A binder for this site on a bacterial outer membrane lipoprotein-sorting protein has to meet two kinds of chemistry at once. Methionine, leucine and isoleucine side chains offer greasy surface, while arginines and a few acidic residues bring charges that are costly to bury without a partner. The candidate is an 86-residue minibinder. None of its versions has been made or assayed, so every structure and outcome here is computed.

Target sequence: MRDGVLDLPAVVRHFEDLYRSDSSISVAELTVTRPRRTQTMTLKSWTRGRDKSLIVLQEPVRDAGTSFLKVGSNLWNFLPRIRQTIRIPPSMMQASWMGSDFTNDDLVRESSFSEDYSSQLLGRSEEPAGWLVGFAAKPGLIGLWNRIELTLSDDGTIPLRTRYYDRKNRLARTMIWDEVREFDGRRLPVHMTLIPEDEPQHKTEMRYLSIAFDVAVPESTFSLSNLERHR

Starting binder: EEEEYRITVKIEDLDDDELRVTVETDDGDRYTIERDKGFDNQYAKFETDDEIIILFYEVDDDGKVTKAWAFFDGDGIFEVVEVEII

Structure prediction before any mutation:
């Protein structure tokens, strides 16, 4: 914010990096709610730069070691029960990630809003109150969303709500961000709820239990050989 | 020149906790496994005479398969196709 005018590029960068540093380690719970069952998984994640992440399922024990490696736009999934690593192809990017309301595309594009979308300040939001920022898919983008709307707090630093519009420009899903906490001097929401609009009894919640920013994470963490050691 | 490789997948809801997954190849060979239900995005491994097939599938709230992908390891490299569900 400068002179009462939102600095859009800075705000977008801040949003992209909110849960990320040069290197980080985090632990989160992912809770998937369906009409007949609710399942919680515990995930440990390592990141380095903007293009490398490793996610390893810790709980439940029966699936522990299931892992996902992202390097750039490539995503690999290690399946410990069969000891196989699969590269997730473009045709599977729309597939559900771990049975949740997230997709594999969400993992690949988590820090690429400015690369994939043209951003625009749309104005003020009334409910929730804040700044409304639009992201329109750039020409030629192969992905699920035609546009994304982000509502930010008045100082532009805290996401409050994200709405995703499909290629037919229909509202497809909404994320609600809340429970702001401080980790290593950063204020960020530690609880996110993703609700598919066509299945309102479905939701996926992510809750950060810990985040350690700027910790040493060796480059070797992000290799296929290391991916397969988490069985 | 290219005949599309086809796999037919049938998934049966055995009870609240288990599924039966059947894969039929173009040759008419059938491979069946019973699996615990878990995450909606599930997988199964089938060993054929010639290759390993890894199936990923998604189910709806009623346990019906809505989408599946098959990975084939005929030469040590997995190739994926979207499969027909019946």
């Amino acid at each position: 914010m400068r002179d009462g005018v939102l600095d859009l590029p800075a705000v977008v960068r801040h949003f992209e990096d909110l849960y990320r540093s040069d290197s980080s380690i985090s632990v989160a719970e992912l809770t998937v709610t369906r009409p007949r069952r609710t399942q919680t998984m515990t995930l440990k994640s390592w990141t380095r730069g903007r293009d490398k992440s490793l996610i390893v399922l810790q709980e439940p024990v029966r699936d522990a070691g299931t892992s996902f490696l992202k390097v750039g736009s490539n995503l690999w999934n290690f399946l410990p029960r069969i000891r196989q690593t699969i590269r997730i192809p473009p045709s599977m990017m729309q597939a559900s990630w771990m049975g949740s309301d997230f997709t594999n595309d969400d993992l690949v594009r988590e820090s690429s809003f400015s690369e994939d979308y043209s951003s625009q300040l749309l104005g003020r939001s009334e409910e929730p109150a804040g700044w409304l920022v639009g992201f329109a898919a750039k020409p030629g983008l192969i992905g699920l969303w035609n546009r994304i709307e982000l509502t930010l707090s008045d100082d532009g630093t805290i996401p409050l709500r994200t709405r995703y519009y499909d290629r037919k420009n229909r509202l497809a899903r909404t994320m609600i961000w809340d429970e702001v906490r401080e980790f290593d001097g950063r204020r960020l929401p530690v609880h996110m709820t993703l609700i598919p609009e066509d299945e309102p009894q479905h939701k996926t919640e992510m809750r950060y239990l810990s985040i350690a920013f700027d910790v040493a994470v060796p480059e070797s963490t992000f290799s296929l050989s290391n991916l397969e050691r988490h069985r | 020149e290219e005949e599309e490789y086809r796999i037919t997948v049938k998934i049966e809801d055995l009870d609240d906790d288990e599924l039966r997954v059947t894969v039929e190849t173009d040759d008419g060979d059938r491979y069946t496994i019973e699996r615990d239900k878990g995450f909606d995005n599930q997988y199964a491994k089938f060993e054929t005479d010639d290759e390993i097939i890894i199936l990923f599938y998604e189910v709806d709230d009623d346990g019906k398969v809505t989408k599946a992908w098959a990975f084939f390891d005929g030469d040590g490299i997995f190739e994926v196709v979207e499969v027909e569900i019946i």

Each variant is compared with the reference, the best design up to that point, which is initially the starting binder. Replacements always refer to the binder.

In D36R+K45L+K67Y, the binder gives up Asp36, which has no steady contact, Lys45, which rests on target Ile82, and Lys67, which grazes target Gln94. Adding these replacements should make binding far weaker. No reliable pose emerges, so the loss cannot be traced to a contact, although an arginine replacing an acid may be unwelcome near this arginine-rich site.

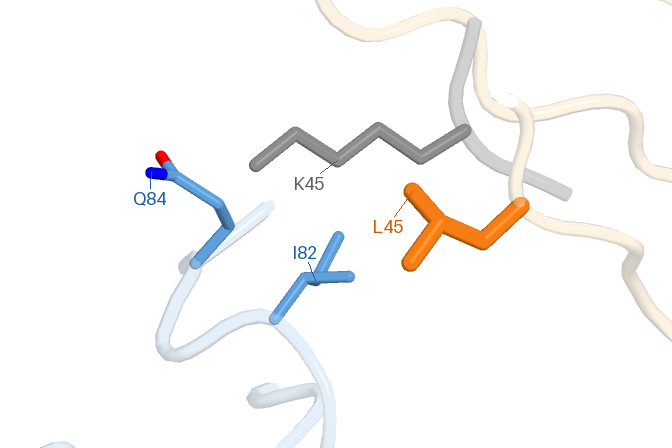
Close-up of K45L with target Ile82 and Gln84, showing the old side chain in gray, the new one in orange and target residues in blue. These views use one predicted model apiece and draw its polar contacts as dashes; the discussion ignores those that don't recur across predictions.

Y43F removes the hydroxyl from a tyrosine that lies against target Leu79 and Ile82. Probably, it leaves the binder holding the target about as tightly. Phenylalanine keeps both contacts, suggesting that the ring does the work, though a few contacts lapse elsewhere. Tyr43 stays.

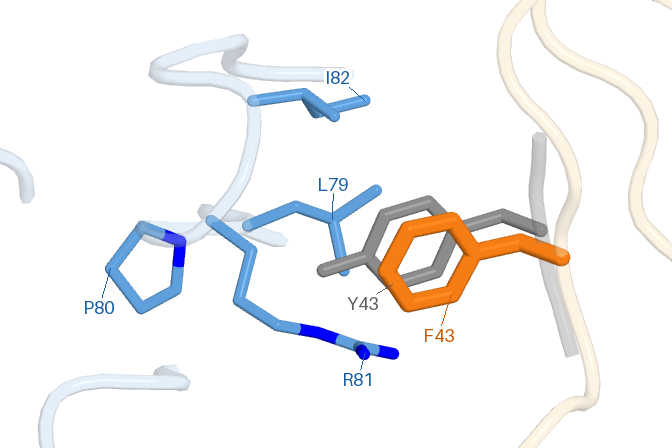
Close-up of Y43F with target Leu79, Pro80, Arg81 and Ile82.

K37L+F39E+K67T replaces two binder lysines that only brush target Arg37 and Gln94, along with Phe39, which covers target Gln39, Met41, Leu57, Asp63 and Met98. The variant is expected to lose affinity relative to the reference. Glu39 hardly reaches target Arg62, and the other new residues find no steady partner. Uncovering the greasy patch is a plausible cause, but the replacements are not separated.

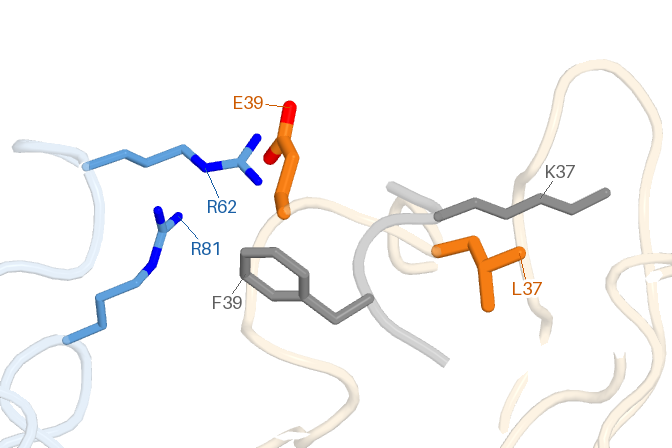
Close-up of F39E and K37L with target Arg62 and Arg81, the old binder laid onto the new pose.

The binder is altered by D40V+N41Q+D73K, at positions with no steady target contact. Its modelled grip tightens, and this becomes the reference. Val40 settles on target Met41, Leu57, Pro60, Asp63 and Met98, much of the surface Phe39 covered before. Binder Gln41 hydrogen bonds to target Asn77, and Lys73 to target Gln84. Any of these could contribute, as could removing an acid from beside a largely nonpolar patch.

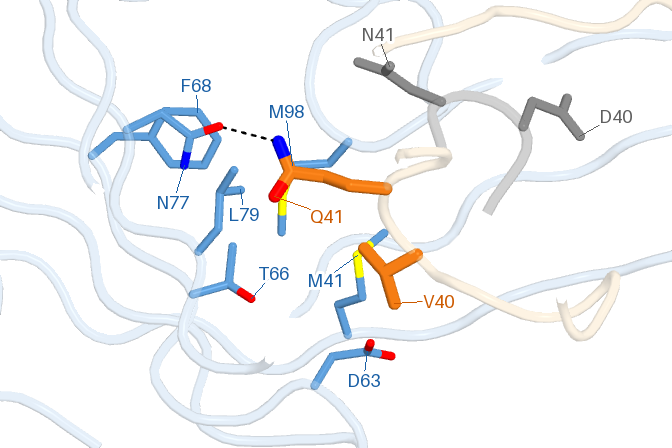
Close-up of D40V and N41Q with target Met41, Asp63, Asn77, Leu79 and Met98, the old binder laid onto the new pose.

V40A trims the valine now sitting on that patch. Within the binder, this change does little to predicted affinity. Alanine keeps the contact with target Met41 and forms a backbone hydrogen bond to target Gln39. Valine is retained, but its wider coverage appears dispensable and is unlikely to explain the preceding gain alone.

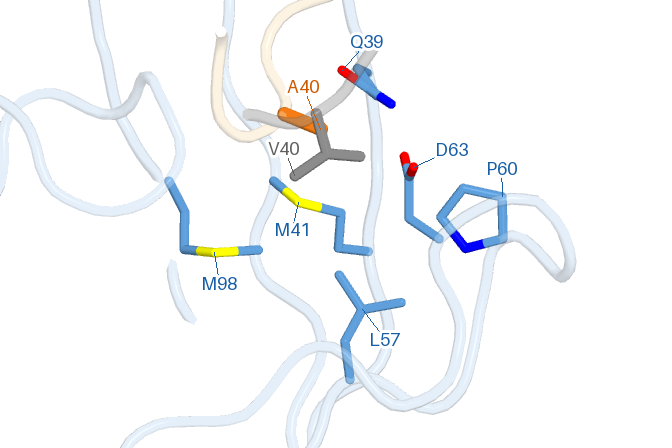
Close-up of V40A with target Gln39, Met41, Leu57, Pro60, Asp63 and Met98.

I54R puts a charge in place of a strand isoleucine touching target Ile82 and Gln84. The computed affinity of this variant, set against the reference, comes out behind. Arginine hydrogen bonds to Gln84 and reaches target Ile86, but leaves Ile82, while binder Val80 loses target Pro89. The hydrogen bond probably fails to repay the cost of placing a charge among nonpolar side chains.

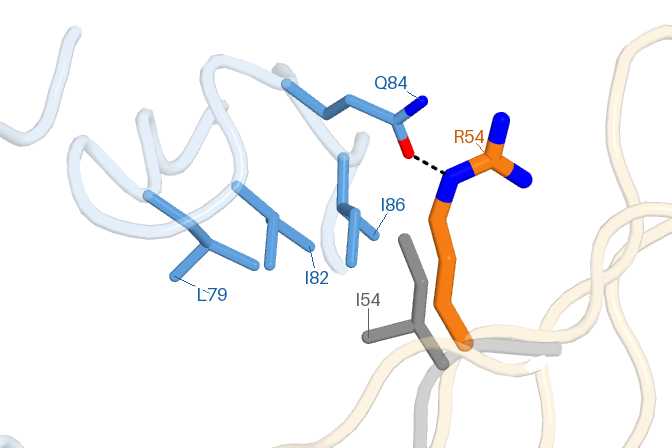
Close-up of I54R with target Leu79, Ile82, Gln84 and Ile86.

F56S+K67R+F71L changes the peripheral Lys67 and two binder rings: Phe56, on target Leu79, Ile86 and Met92, and Phe71, on target Ile86, Pro89 and Met92. These replacements should weaken binding. The pose shifts, with Ser56 hydrogen bonding to the backbone of target Ser96, Leu71 keeping only Met92 and Arg67 finding no partner. Several binder contacts with target Leu79 and Ile82 also go. The rings may together hold the sheet in register.

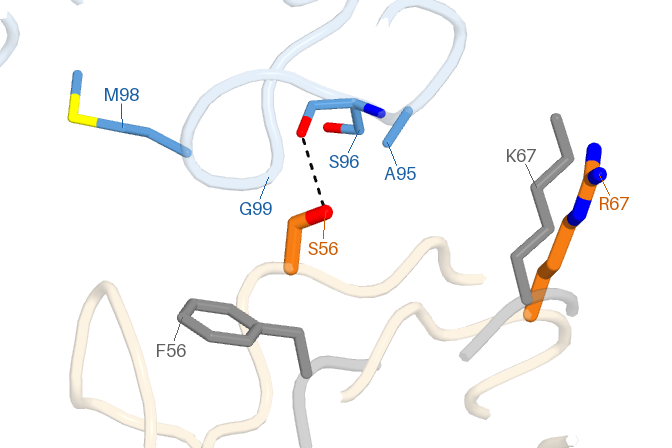
Close-up of F56S and K67R with target Ala95, Ser96, Met98 and Gly99, the old binder laid onto the new pose.

I52F enlarges a residue that just reaches target Gln84. It probably leaves binding about as tight. The ring makes fuller contact with Gln84, but covering a polar side chain seems to earn little, and Ile52 stays.

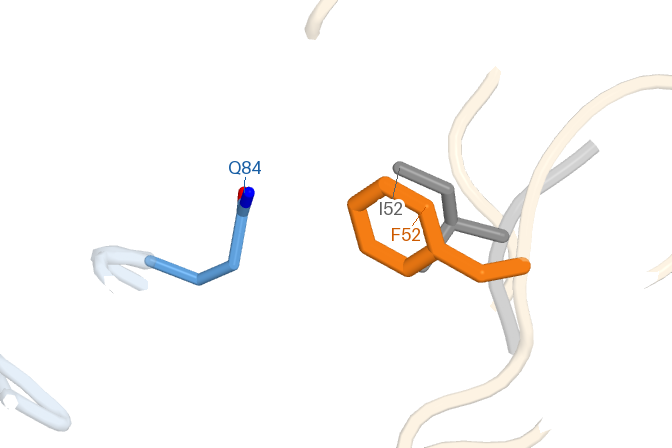
Close-up of I52F with target Gln84.

L19Q replaces a strand leucine with no lasting target contact. Afterwards, the binder is predicted to be on a par with the reference. Glutamine also stays clear of the target, and small contact gains at binder Val40 and Tyr43 bring no evident benefit. Leucine is kept.

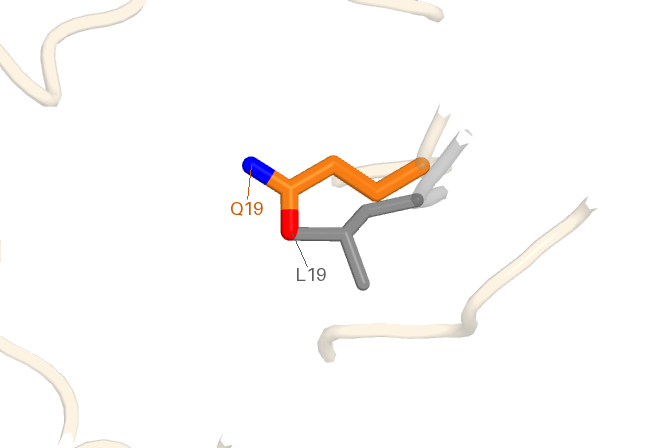
Close-up of L19Q, with no target residue near enough to draw.

The binder is next altered by K67S, shortening the lysine that skims target Gln94. Its predicted grip is essentially unchanged. Serine makes no steady contact, which suggests the lysine contributes little, and the reference stands.

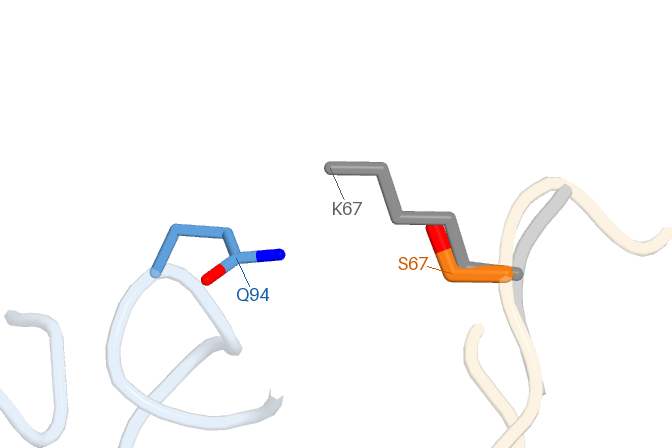
Close-up of K67S with target Gln94.

E1W replaces the binder's first residue, which has no stable contact with the target. The change does not appreciably alter computed affinity and is not kept. Tryptophan finds no partner either, so its large surface presumably goes unused.

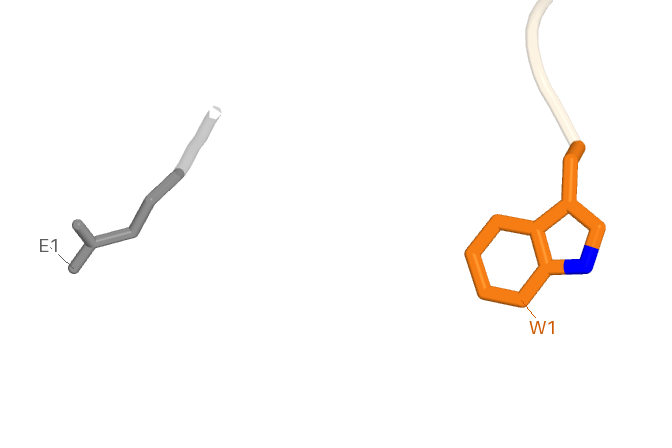
Close-up of E1W, the old binder laid onto the new pose, with no target residue near enough to draw.

K67F puts a ring in place of the lysine bordering target Gln94. Against the reference, the variant's predicted affinity comes out even. Phe67 lies on target Ala95 and new backbone hydrogen bonds appear, but binder Phe56 loses target Met92 and binder Asp61 loses its hydrogen bond to target His202. Gains and losses may cancel, and Lys67 remains.

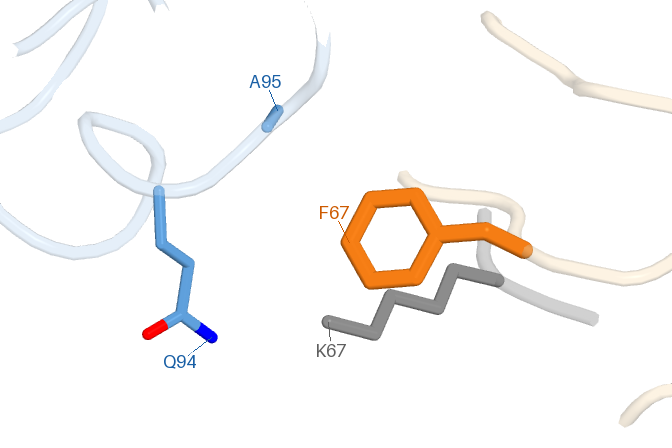
Close-up of K67F with target Gln94 and Ala95.

V40T+K45S+F71Y introduces hydroxyls at Val40, on the target's Met41 patch, Lys45, on target Ile82, and Phe71, on target Ile86, Pro89 and Met92. Adding them should make little difference to binding. Thr40 trades some packing for hydrogen bonds to target Gln39 and Asp63, Ser45 still touches Ile82, and Tyr71 keeps Ile86 and Pro89. Modest polarity seems tolerable in this combination, which is not carried forward.

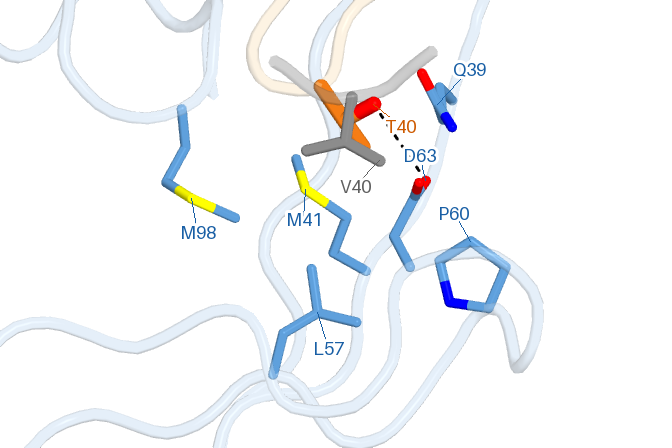
Close-up of V40T with target Gln39, Met41, Leu57, Pro60, Asp63 and Met98.

E2I replaces a glutamate in glancing contact with target Pro89. The binder probably holds on just as tightly. Isoleucine makes no steady contact, so the position appears too peripheral to matter, and Glu2 stays.

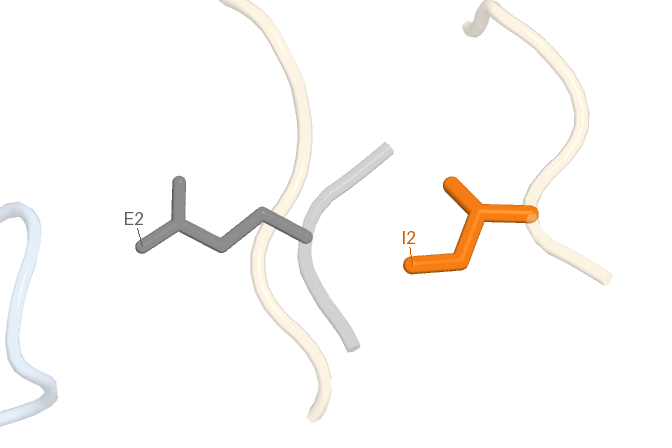
Close-up of E2I, the old binder laid onto the new pose, with no target residue near enough to draw.

F39D changes a ring that, in the current reference, leans on target Arg62 and Arg81. After this replacement, the binder shows a large predicted gain in affinity and becomes the reference. Asp39 forms a salt bridge with Arg62, despite the nearby like charge of target Asp63, and binder Arg35 and Tyr43 gain contacts with Arg81. An acid plausibly suits these arginines better than a ring does. The earlier F39E came with other replacements, and at a point when Phe39 still covered the greasy patch. Val40 now does that job, which may free position 39 to carry a charge.

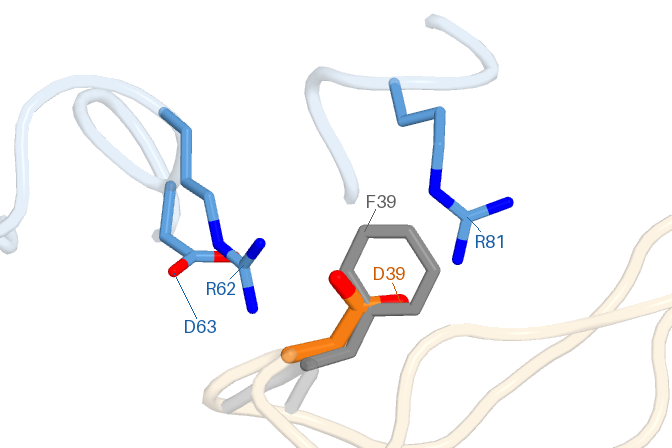
Close-up of F39D with target Arg62, Asp63 and Arg81.

V40I+K45E+G63D alters the binder at Val40, on the target's Met41 patch, Lys45, on target Ile82, and Gly63, which has no steady contact. The modelled grip tightens, making this the reference. Ile40 keeps the patch, adds target Gln39 and makes a backbone hydrogen bond to target Asp63. Glu45 pairs with target Arg81 while still touching Ile82, and the binder's new Asp63 pairs with target Arg36. Better charge matching is a likely reason, though no replacement is isolated.

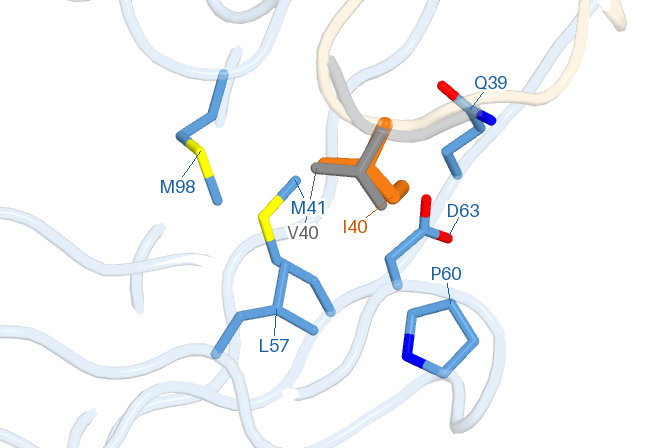
Close-up of V40I with target Gln39, Met41, Leu57, Pro60, Asp63 and Met98.

A44L+F56M+D61I involves binder Ala44, scarcely touching target Arg81, Phe56, on target Leu79, Ile86 and Met92, and Asp61, which rests on target Pro35 and hydrogen bonds to target His202 and Arg36. Together, these changes decrease predicted affinity. Leu44 adds no real contact, Met56 loses Met92 and Ile61 has no steady partner. The salt bridge from binder Glu45 to Arg81 also disappears. Lost polar anchoring and thinner packing could each be responsible.

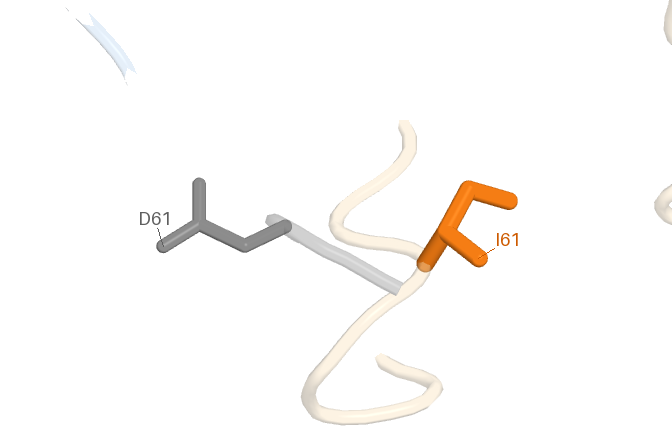
Close-up of D61I, the old binder laid onto the new pose, with no target residue near enough to draw.

D39R+I52V+F56L reverses the charge paired with target Arg62, shortens Ile52, now resting on target Gln84, and replaces the ring on target Leu79, Ile86 and Met92. This variant's computed affinity comes out far behind the reference. Arg39 pairs with target Asp63 but sits close to both Arg62 and Arg81. Val52 loses its contact, Leu56 keeps only Ile86, and the Glu45 salt bridge breaks. Repulsion fits the result of F39D, although reduced packing may share the blame.

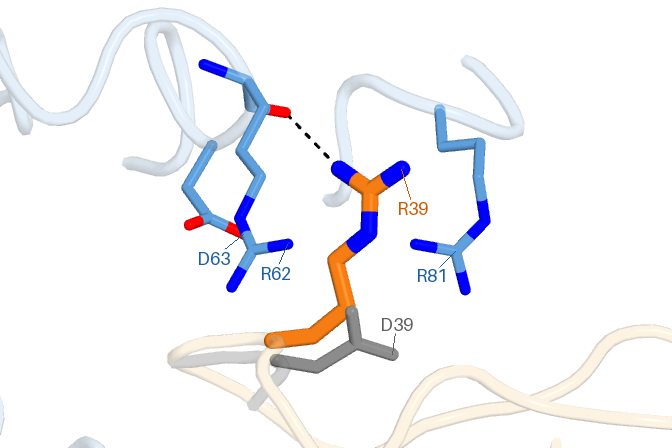
Close-up of D39R with target Arg62, Asp63 and Arg81.

The best design overall carries F39D+D40I+N41Q+K45E+G63D+D73K. It is predicted to bind far better than the starting binder, with a confidently modelled interface.

Final binder: EEEEYRITVKIEDLDDDELRVTVETDDGDRYTIERDKGDIQQYAEFETDDEIIILFYEVDDDDKVTKAWAFFKGDGIFEVVEVEII

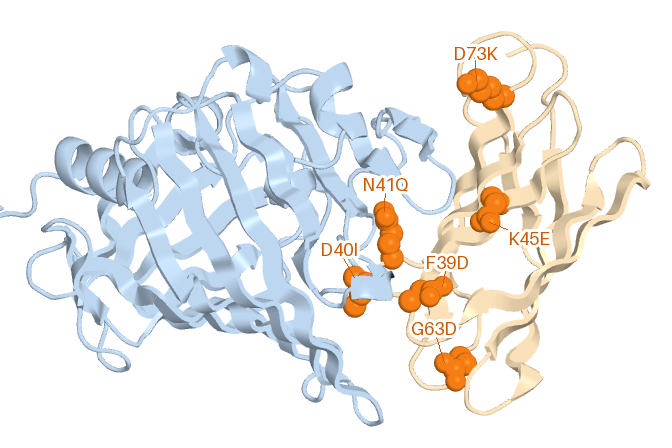
The whole final complex, with the target pale blue, the binder pale orange and side chains that differ from the start as orange spheres.

The predictions favor a nonpolar binder sheet bordered by acids that meet the target's arginines. The clearest single gain is aspartate at binder position 39, facing target Arg62, in a loop where position 40 covers the Met41 patch. Binder Glu45, facing target Arg81, and binder Asp63, facing target Arg36, extend the pattern, though they are supported only as part of a group. Position 40 accepts a range of uncharged side chains, with isoleucine in the best design. Binder Gln41 and Asp61 supply hydrogen bonds to target Asn77 and His202.

On the sheet, the predictions favor keeping Ile54 and aromatic rings at binder positions 43, 56 and 71, against target Leu79, Ile82, Ile86, Pro89 and Met92. Every variant that replaces Phe56 is predicted to bind less well, although each also has other changes. The things to avoid are arginine at position 54 and, less certainly, positive charge at positions 36 and 39 or removal of Asp61. Single replacements at binder positions 1, 2, 19, 52 and 67 offer little predicted return.